# Nanobody edits against a DUF1844 domain-containing protein

The target is the DUF1844 domain-containing protein from a Myxococcales bacterium, and the binder is a nanobody.

Target sequence: MTDQSKTKKSEGSSIDFSGFVLSLAQSAAIDLGDAPHKDTGKVERDLPQAKQTIDILHLLRAKTQGNLDGDETRLLDGLLYQLQISFVEAQQLKK

Starting nanobody sequence: QVQLQESGGGLVQPGGSLRLSCAASGTINPYSIMGWYRQAPGKERELVASILLSVLPGYAESVEGRFTISRDNVKNTLYLQMNSLKPEDTAMYYCRDSASGSWGQGTQVTVSS

Predicted structure:
């Protein structure tokens, strides 16, 4: 009765670290006003929330030190660098 | 230092299609969020579509389902496929790279019979 569905690319937790980090980066980008909200298509800044998400990414980097492969490290470091620049720019706009 | 150049705008009738391109010179941060913005006369510039890397697009409500953003990292080019165009899509369209804060000079899209 339940023979097929388990092979459909949905093996348990198929999310990987890179996908998780990307989802967080997208959430921060939305709160920075650099991407529209997925549900509404509207652009609304929430800088306190953006900072919280960026801080979560920093925490992940600290807690995963020594345990990431090269691709994961480059992705996390690259996204954090970009998001920090965007955060400073958004603060200066004082929206 | 990134310089951005938009192209592909023009005059098109309602229901028509256009494909905008934004060519980047110099090295683009591959982790940058890139986007298309538009500004109609007398209105504020508004975000139309964004893309993180080449895999996470987002769209303003007014263009959802009609516009498709894509990014070619090999050519350093951002695209906006615009289908089912309406008169209210008439605007100057701008490309933006959030990492550098750079804007292109814009390309005019006019939707009129």
């Amino acid at each position: 009765m339940t023979d097929q569905s388990k092979t459909k690319k949905s093996e348990g937790s198929s999310i990987d670290f890179s996908g998780f980090v990307l989802s967080l980066a997208q959430s921060a980008a939305i709160d920075l006003g650099d991407a529209p909200h997925k549900d509404t298509g509207k652009v609304e800044r929430d800088l306190p929330q953006a900072k919280q998400t960026i801080d979560i990414l920093h925490l992940l980097r600290a807690k995963t030190q020594g345990n990431l492969d090269g691709d994961e490290t480059r992705l996390l470091d690259g996204l954090l660098y970009q998001l920090q620049i965007s955060f400073v720019e958004a603060q200066q706009l004082k929206k | 230092q990134v310089q951005l150049q938009e192209s592909g705008g023009g005059l098109v009738q309602p229901g028509g299609s256009l494909r905008l391109s934004c060519a980047a010179s110099g090295t683009i941060n591959p982790y940058s969020i890139m986007g298309w913005y538009r500004q109609a006369p007398g209105k504020e510039r508004e975000l139309v579509a964004s893309i993180l890397l080449s895999v996470l697009p987002g769209y303003a409500e007014s263009v959802e389902g009609r516009f498709t953003i894509s990014r070619d990292n090999v050519k350093n080019t951002l695209y906006l496929q615009m289908n089912s165009l309406k008169p209210e899509d008439t605007a100057m369209y701008y490309c933006r790279d959030s990492a550098s804060g750079s804007w292109g000079q814009g390309t005019q899209v006019t939707v009129s019979s």

Structures and outcomes here are all computed, not measured: a structure prediction model models each complex, and its scoring of the interface decides how each edit is judged. Residues are numbered by their place in each sequence above.

## Gly58His, Tyr59Val and Gly101Phe

What happens to binding when the starting nanobody takes Gly58His and Tyr59Val in CDR2 together with Gly101Phe in CDR3?

It is predicted to drop sharply, so the start remains the best design so far. Gly58 and Tyr59 lightly touch the target's Pro36, Tyr59 also reaches Gly41, and Gly101 grazes the target's Glu89. The model finds no reliable placement for the mutant, so the contacts cannot say which edit does the harm.

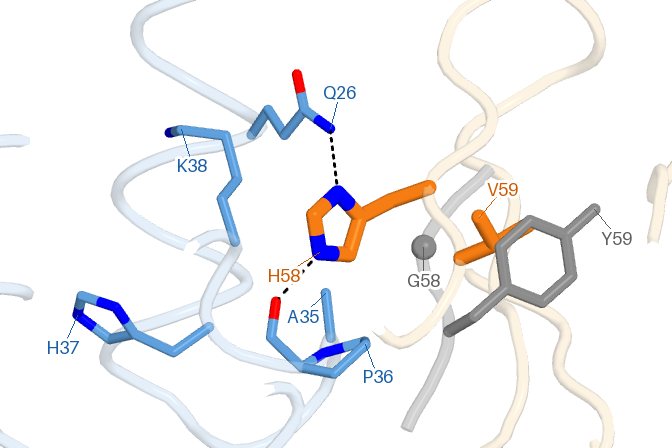
Gly58His and Tyr59Val near target residues Ala35, Pro36 and His37, with old side chains gray, new ones orange and the target blue. Dashes in these pictures mark polar contacts in a single prediction; the text follows the consensus of the predictions, so the two can differ.

## Tyr31Ser, Ser50Ile and Ser98His

Is the mutant with Tyr31Ser in CDR1, Ser50Ile in CDR2 and Ser98His in CDR3 a poorer binder than the best design so far?

Yes, a far poorer one by prediction, and the edits are dropped. Tyr31 lies against the target's Leu75, Gly78 and Leu79, while Ser50 sits on Ala35 and Ser98 brushes Asp34 and Glu89. No trustworthy pose replaces these contacts. Serine is much smaller than tyrosine and has no ring to cover the leucines, which may be part of the loss.

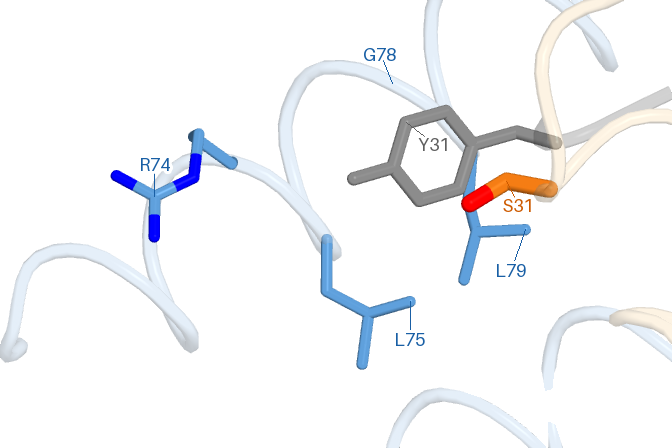
Tyr31Ser, laid onto the earlier design's pose, beside target residues Leu75, Gly78 and Leu79.

## Tyr31Gly, Ile33Phe and Ser50His

Claim: the mutant with Tyr31Gly and Ile33Phe in CDR1 and Ser50His in CDR2 binds about as well as the best design so far. True or false?

False; it is predicted to bind far worse, and nothing is kept. Before the edits, Tyr31 covers Leu75, Gly78 and Leu79 of the target, Ile33 rests on its Ala29 and Asp34, and Ser50 meets its Ala35. Afterwards the model cannot place the binder with confidence. Glycine has no side chain to cover the leucines, a likely handicap, though the three edits cannot be separated.

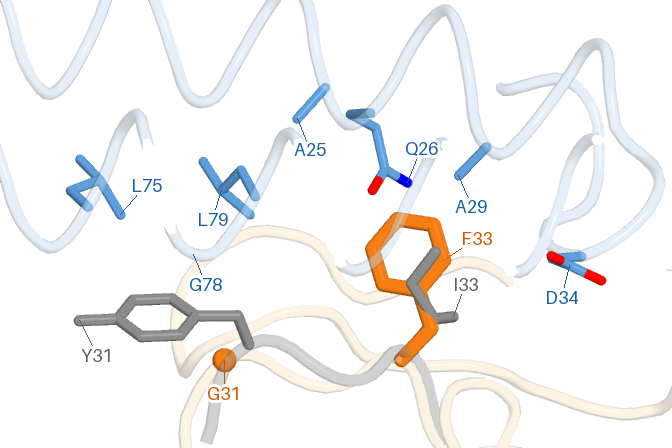
Tyr31Gly and Ile33Phe, laid onto the earlier design's pose, near target residues Ala29, Asp34, Leu75 and Leu79.

## Tyr31Leu, Leu56Phe and Ala99Thr

Is the combination of Tyr31Leu in CDR1, Leu56Phe in CDR2 and Ala99Thr in CDR3 an upgrade over the best design so far?

No, it is predicted to be a severe downgrade, and the best design stays unchanged. Tyr31 starts out against the target's Leu75 and Leu79, Leu56 against its Leu22 and Gln26, and Ala99 only skims its Gln82 and Ile85. All three replacements are plausible near greasy residues, yet the pose becomes unreliable, and the contacts do not explain why.

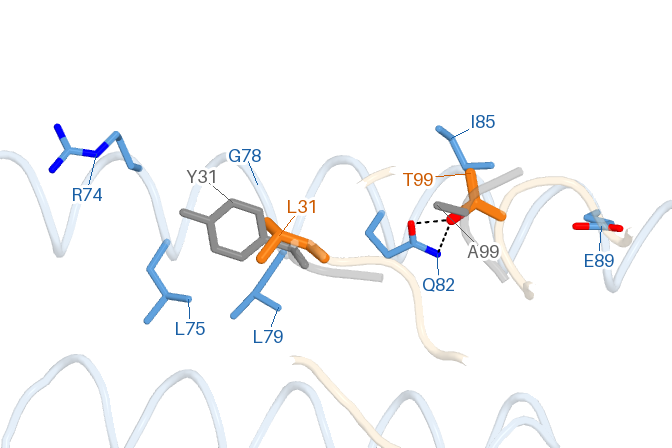
Tyr31Leu and Ala99Thr near target residues Leu75, Leu79, Gln82 and Ile85.

## Ile33Val, Leu53Asn and Ser98Asp

How would you summarize the binding consequence of Ile33Val in CDR1, Leu53Asn in CDR2 and Ser98Asp in CDR3?

Strongly reduced binding, according to the model, so the edits are not carried forward. This time there is a pose to read. Val33 touches the target's Ala29 and Asp34 more loosely than Ile33 did, while Asn53 still meets Leu22. Asp98 now presses against Asp34, and the binder's Arg96 loses its salt bridge with that same residue and ends up near the target's Lys95. Repulsion between the two acids is a likely contributor.

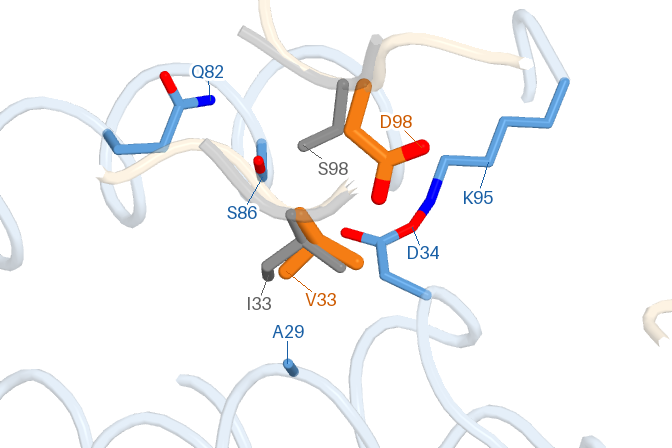
Ile33Val and Ser98Asp near target residues Ala29, Asp34, Ser86 and Lys95.

## Ser50Arg and Leu56Phe

What happens to binding when Ser50Arg and Leu56Phe, both in CDR2, are made together?

It is expected to fall a long way, and the best design so far is still the start. Ser50 is a small residue against the target's Ala35; Leu56 fills space beside its Leu22 and Gln26. The model gives no dependable arrangement for the mutant. Both new side chains are bulkier than the old, so crowding is a possible cause, but the pair cannot be split.

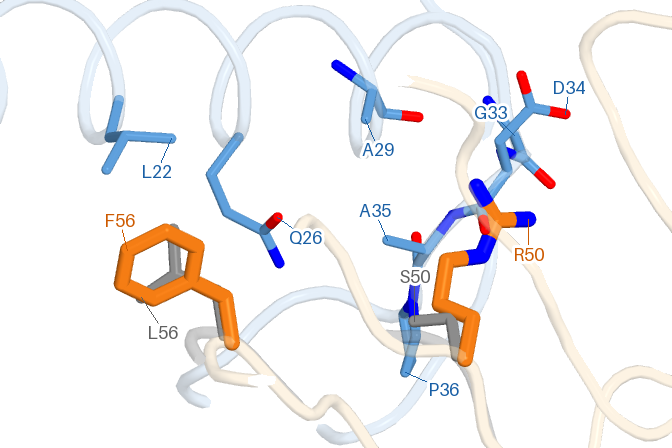
Ser50Arg and Leu56Phe, laid onto the earlier design's pose, near target residues Leu22, Gln26, Ala35 and Pro36.

## Tyr31Leu, Ser98Gln and Gly101Pro

Is the mutant with Tyr31Leu in CDR1 and Ser98Gln and Gly101Pro in CDR3 a poorer binder than the best design so far?

Yes, it is predicted to be much poorer, and it is set aside. Tyr31 gives up its place over the target's Leu75, Gly78 and Leu79, and the light touches of Ser98 on Asp34 and Ser86 and of Gly101 on Glu89 are no longer dependable. Proline is far more rigid than glycine, which may disturb the CDR3 loop, but the edit is not tested alone.

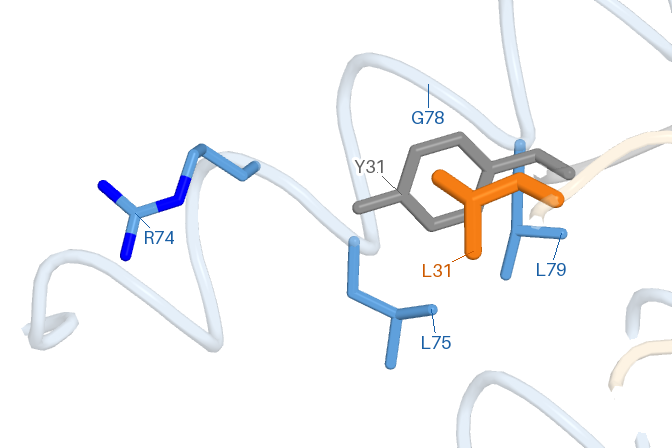
Tyr31Leu beside target residues Arg74, Leu75, Gly78 and Leu79.

## Tyr31Ser, Ser50Phe and Tyr59Ile

Claim: the mutant with Tyr31Ser in CDR1 and Ser50Phe and Tyr59Ile in CDR2 matches the best design so far for binding. True or false?

False; binding is predicted to be far worse, and the start stands. Tyr31 contacts the target's Leu75, Gly78 and Leu79, Ser50 contacts Ala35, and Tyr59 lightly touches Pro36 and Gly41. The modelled placement is again too uncertain to show what replaces them. Two tyrosines are lost at once, so their separate contributions stay hidden.

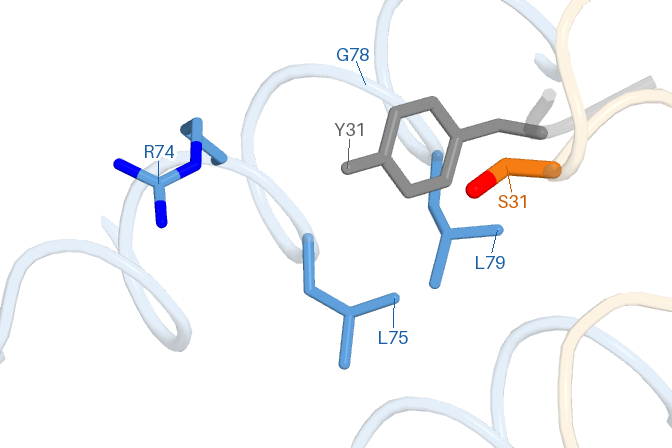
Tyr31Ser, laid onto the earlier design's pose, beside target residues Leu75, Gly78 and Leu79.

## Ala99Thr and Gly101Tyr

Is the CDR3 pair Ala99Thr and Gly101Tyr an upgrade over the best design so far?

Yes, it is a predicted upgrade, and both edits are carried forward. Ala99 and Gly101 only graze the target, whereas Thr99 settles against Ile85 and Tyr101 against Glu89. Nearby, the unchanged Ser98 gains a hydrogen bond to the target's Ser86. The likely reason is that larger side chains let CDR3 make fuller contact with this helix, though the two edits share the credit.

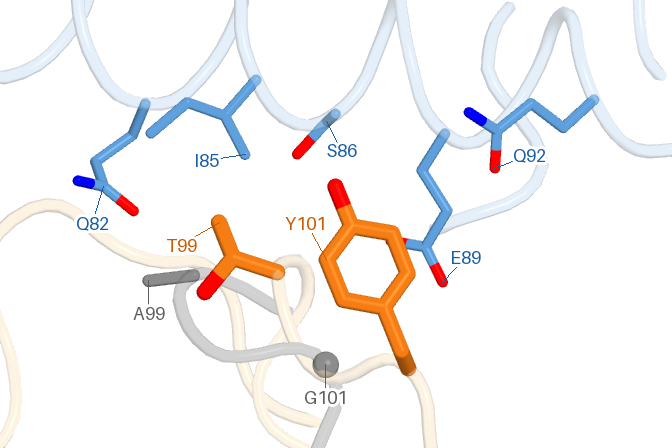
Ala99Thr and Gly101Tyr near target residues Gln82, Ile85, Ser86 and Glu89.

## Ser32Tyr, Ile33Tyr and Ser98Lys

How would you summarize the binding consequence of Ser32Tyr and Ile33Tyr in CDR1 with Ser98Lys in CDR3?

Greatly reduced binding, by prediction, so the design with Thr99 and Tyr101 remains the best. Ser32 merely brushes the target's Gln82, but Ile33 rests on Ala29 and Asp34, and Ser98 holds the hydrogen bond to Ser86. None of this survives in a pose the model trusts. Lysine's positive charge might have been expected to suit nearby Asp34, so charge alone does not account for the result.

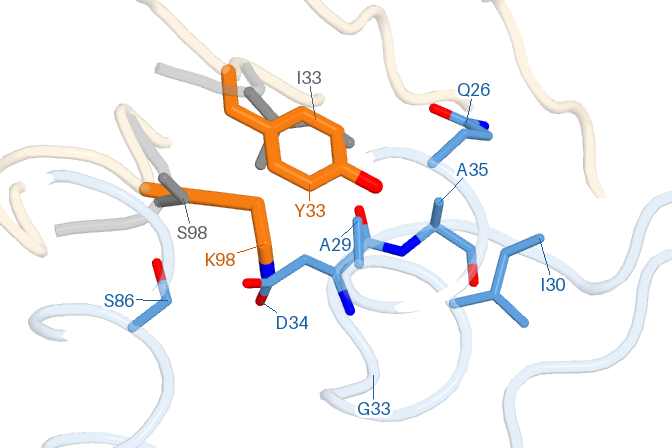
Ile33Tyr and Ser98Lys, laid onto the earlier design's pose, near target residues Ala29, Asp34 and Ser86.

## Leu52His and Tyr101Phe

What happens to binding when Leu52His in CDR2 joins Tyr101Phe in CDR3?

It is predicted to go down steeply, and neither edit is kept. Leu52 lies among the target's Leu22, Ala25 and Gln26, while Tyr101 sits against its Glu89. The mutant has no reliable pose. Histidine is more polar than leucine and likely a poorer match for this largely greasy patch, although Tyr101Phe may also contribute.

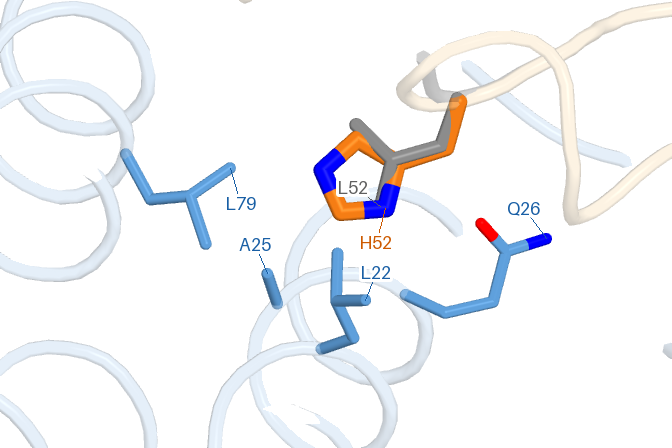
Leu52His, laid onto the earlier design's pose, near target residues Leu22, Ala25 and Gln26.

## Ile33Val, Leu53Thr and Tyr101Arg

Is the mutant with Ile33Val in CDR1, Leu53Thr in CDR2 and Tyr101Arg in CDR3 a poorer binder than the best design so far?

No, it is predicted to be a better binder, and all three edits are carried forward. Val33 keeps its contact with the target's Asp34 but loses the one with Ala29, and Thr53 touches Leu22 more lightly than Leu53 did. Arg101 still lies against Glu89 and adds a hydrogen bond to Gln92. A positive charge beside an acid is the likeliest gain, but the edits are not isolated.

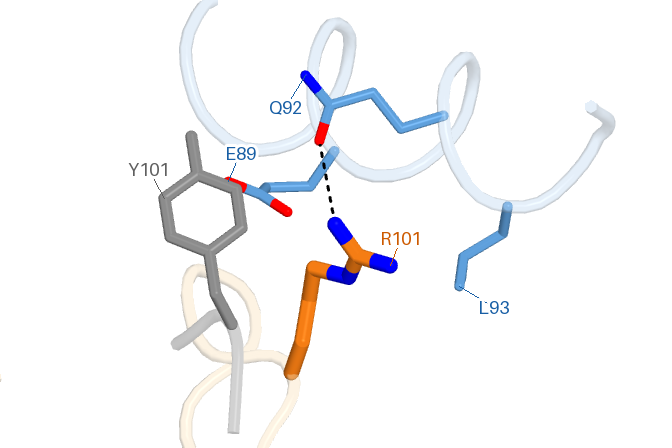
Tyr101Arg near target residues Glu89, Gln92 and Leu93.

## Ser50Ala, Tyr59Phe and Arg96Thr

Claim: the mutant with Ser50Ala and Tyr59Phe in CDR2 and Arg96Thr in CDR3 binds about as well as the best design so far. True or false?

False; it is predicted to bind far worse, and the best design is unchanged. Ser50 meets the target's Ala35, Tyr59 lightly touches Pro36 and Gly41, and Arg96 forms a salt bridge with Asp34. No confident placement remains. Threonine carries no charge and cannot form that salt bridge, a plausible major loss, while the first two edits are small changes whose effects remain unknown.

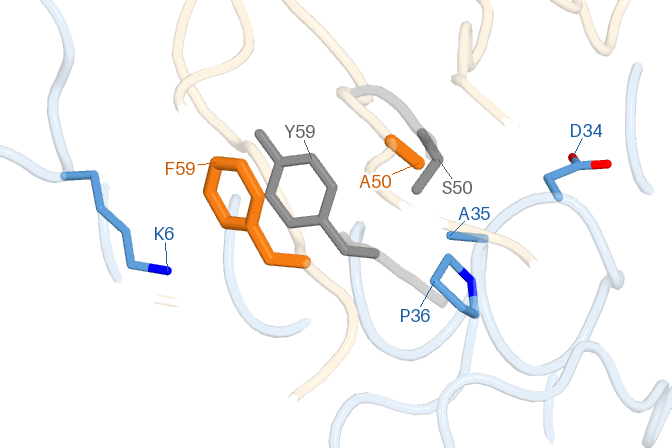
Ser50Ala and Tyr59Phe near target residues Asp34, Ala35 and Pro36.

## Asn29Ser, Val55Ile and Thr99Ser

Is the mutant with Asn29Ser in CDR1, Val55Ile in CDR2 and Thr99Ser in CDR3 an upgrade over the best design so far?

Yes, the model calls it an upgrade, and the three edits join the best design. Ser29 keeps the contact with the target's Gln82 that Asn29 had. Ile55 now sits firmly on Leu22, which Val55 only grazed, and Ser99 stays against Ile85 while gaining a hydrogen bond to Gln82. Isoleucine's extra bulk probably helps it reach Leu22, but the gain belongs to the set.

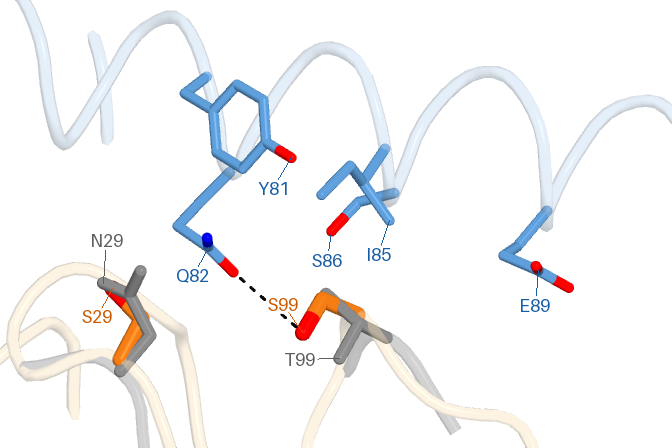
Asn29Ser and Thr99Ser near target residues Gln82, Ile85 and Ser86.

## Ser32Trp and Leu52Ile

How would you summarize the binding consequence of Ser32Trp in CDR1 with Leu52Ile in CDR2?

Severely reduced binding, by prediction, so both edits are left behind. Trp32 gains a great deal on paper: contacts with the target's Ala29, Leu79, Gln82 and Leu83, plus a hydrogen bond to Ser86. Yet Ile52 keeps only Gln26, losing Leu22 and Ala25, and the binder's Ser29, Tyr31 and Val33 lose contacts with Gln82, Leu79 and Asp34. The bulky tryptophan probably displaces its CDR1 neighbors.

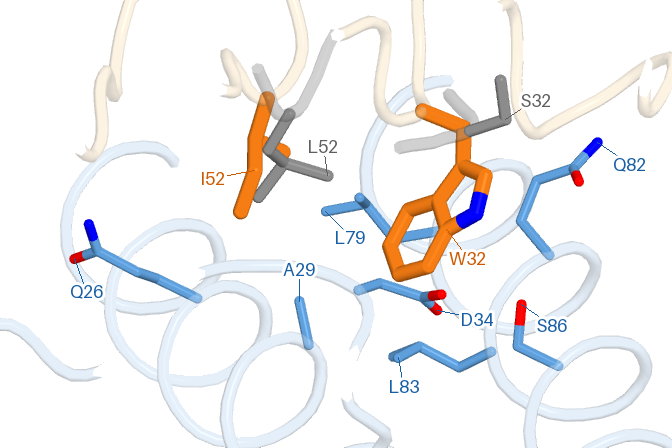
Ser32Trp and Leu52Ile near target residues Gln26, Ala29, Leu79, Gln82 and Ser86.

## Leu52Thr and Ser98Asn

What happens to binding when Leu52Thr in CDR2 is paired with Ser98Asn in CDR3?

It is predicted to fall dramatically, and the best design so far holds. Leu52 nestles against the target's Leu22, Ala25 and Gln26. Ser98 touches Asp34 and hydrogen-bonds to Ser86, through its backbone as well. The mutant's pose is not dependable. Threonine is smaller and more polar than leucine, so it likely covers the greasy patch less well; the share due to Ser98Asn is unknown.

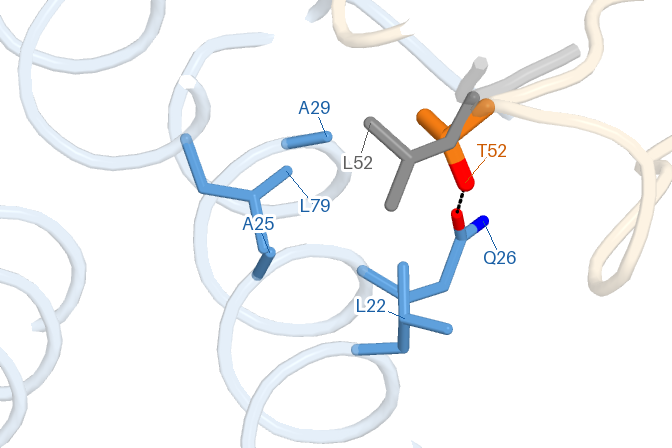
Leu52Thr near target residues Leu22, Ala25, Gln26 and Leu79.

## Tyr59Leu and Ser99Phe

Is the mutant with Tyr59Leu in CDR2 and Ser99Phe in CDR3 a poorer binder than the best design so far?

Yes, it is predicted to be poorer, though not as drastically as many others here, and it is not adopted. Leu59 touches the target's Pro36 and Gly41 as lightly as Tyr59 did. Phe99 spreads over Tyr81, Gln82 and Ile85 but gives up the hydrogen bond to Gln82, and the binder's Ser29 and Ser32 lose their contacts with Gln82. The large ring may crowd out those serines.

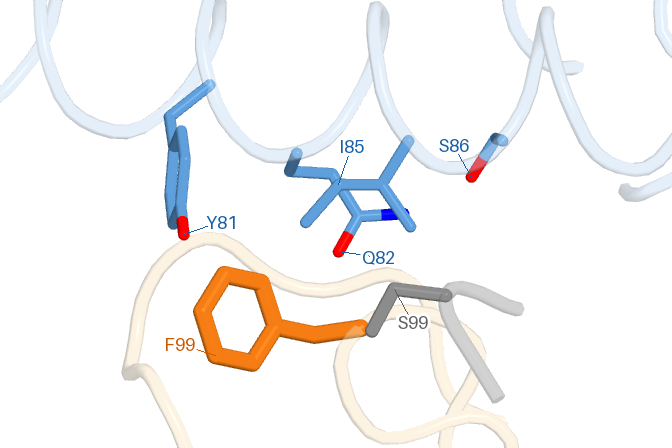
Ser99Phe near target residues Tyr81, Gln82, Ile85 and Ser86.

## The best design overall

The best design is the one that gained Asn29Ser, Val55Ile and Thr99Ser. Relative to the start it carries Asn29Ser, Ile33Val, Leu53Thr, Val55Ile, Ala99Ser and Gly101Arg. It is predicted to bind far better than the start, with a confidently modelled interface.

Final nanobody sequence: QVQLQESGGGLVQPGGSLRLSCAASGTISPYSVMGWYRQAPGKERELVASILTSILPGYAESVEGRFTISRDNVKNTLYLQMNSLKPEDTAMYYCRDSSSRSWGQGTQVTVSS

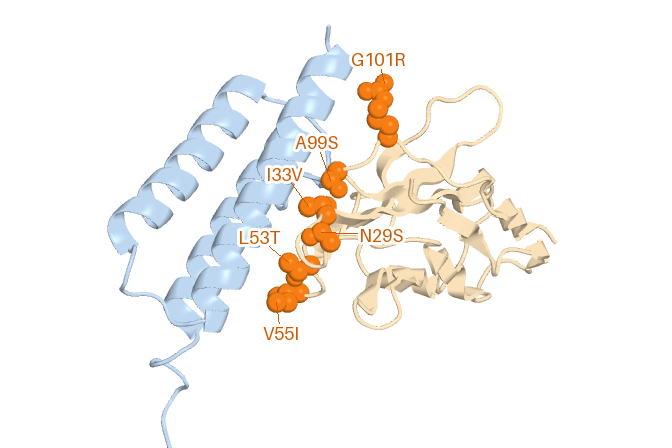
The whole final complex, with the target pale blue, the binder pale orange and the side chains that differ from the start as orange spheres.

## What this target wants from a binder

The predictions favor a greasy core flanked by well-placed charge. In CDR1, Tyr31 covers the target's Leu75, Gly78 and Leu79; serine, glycine and leucine all appear there only in failing mutants, always with other edits. Val33 is accepted in the best design, while its larger aromatic replacements appear only in losing sets. Ser32 is best left small, since both tyrosine and tryptophan accompany large losses.

In CDR2, the predictions favor leucine at 52 and 56 and isoleucine at 55, facing Leu22 and its neighbors. Ser50, against Ala35, is in no winning set when changed, even to alanine, so keeping it is the cautious choice. The same holds for Tyr59, despite its light contacts.

In CDR3, positive charge suits the target's acids: Arg96 pairs with Asp34, and Arg101 with Glu89. An acid at 98 is best avoided, and Ser98, which bonds to Ser86, has no successful replacement here. At 99, a small side chain able to hydrogen-bond looks preferable to a large ring. Because every mutant combines edits, these are leanings rather than proven rules, and whether any of these designs really binds is unknown.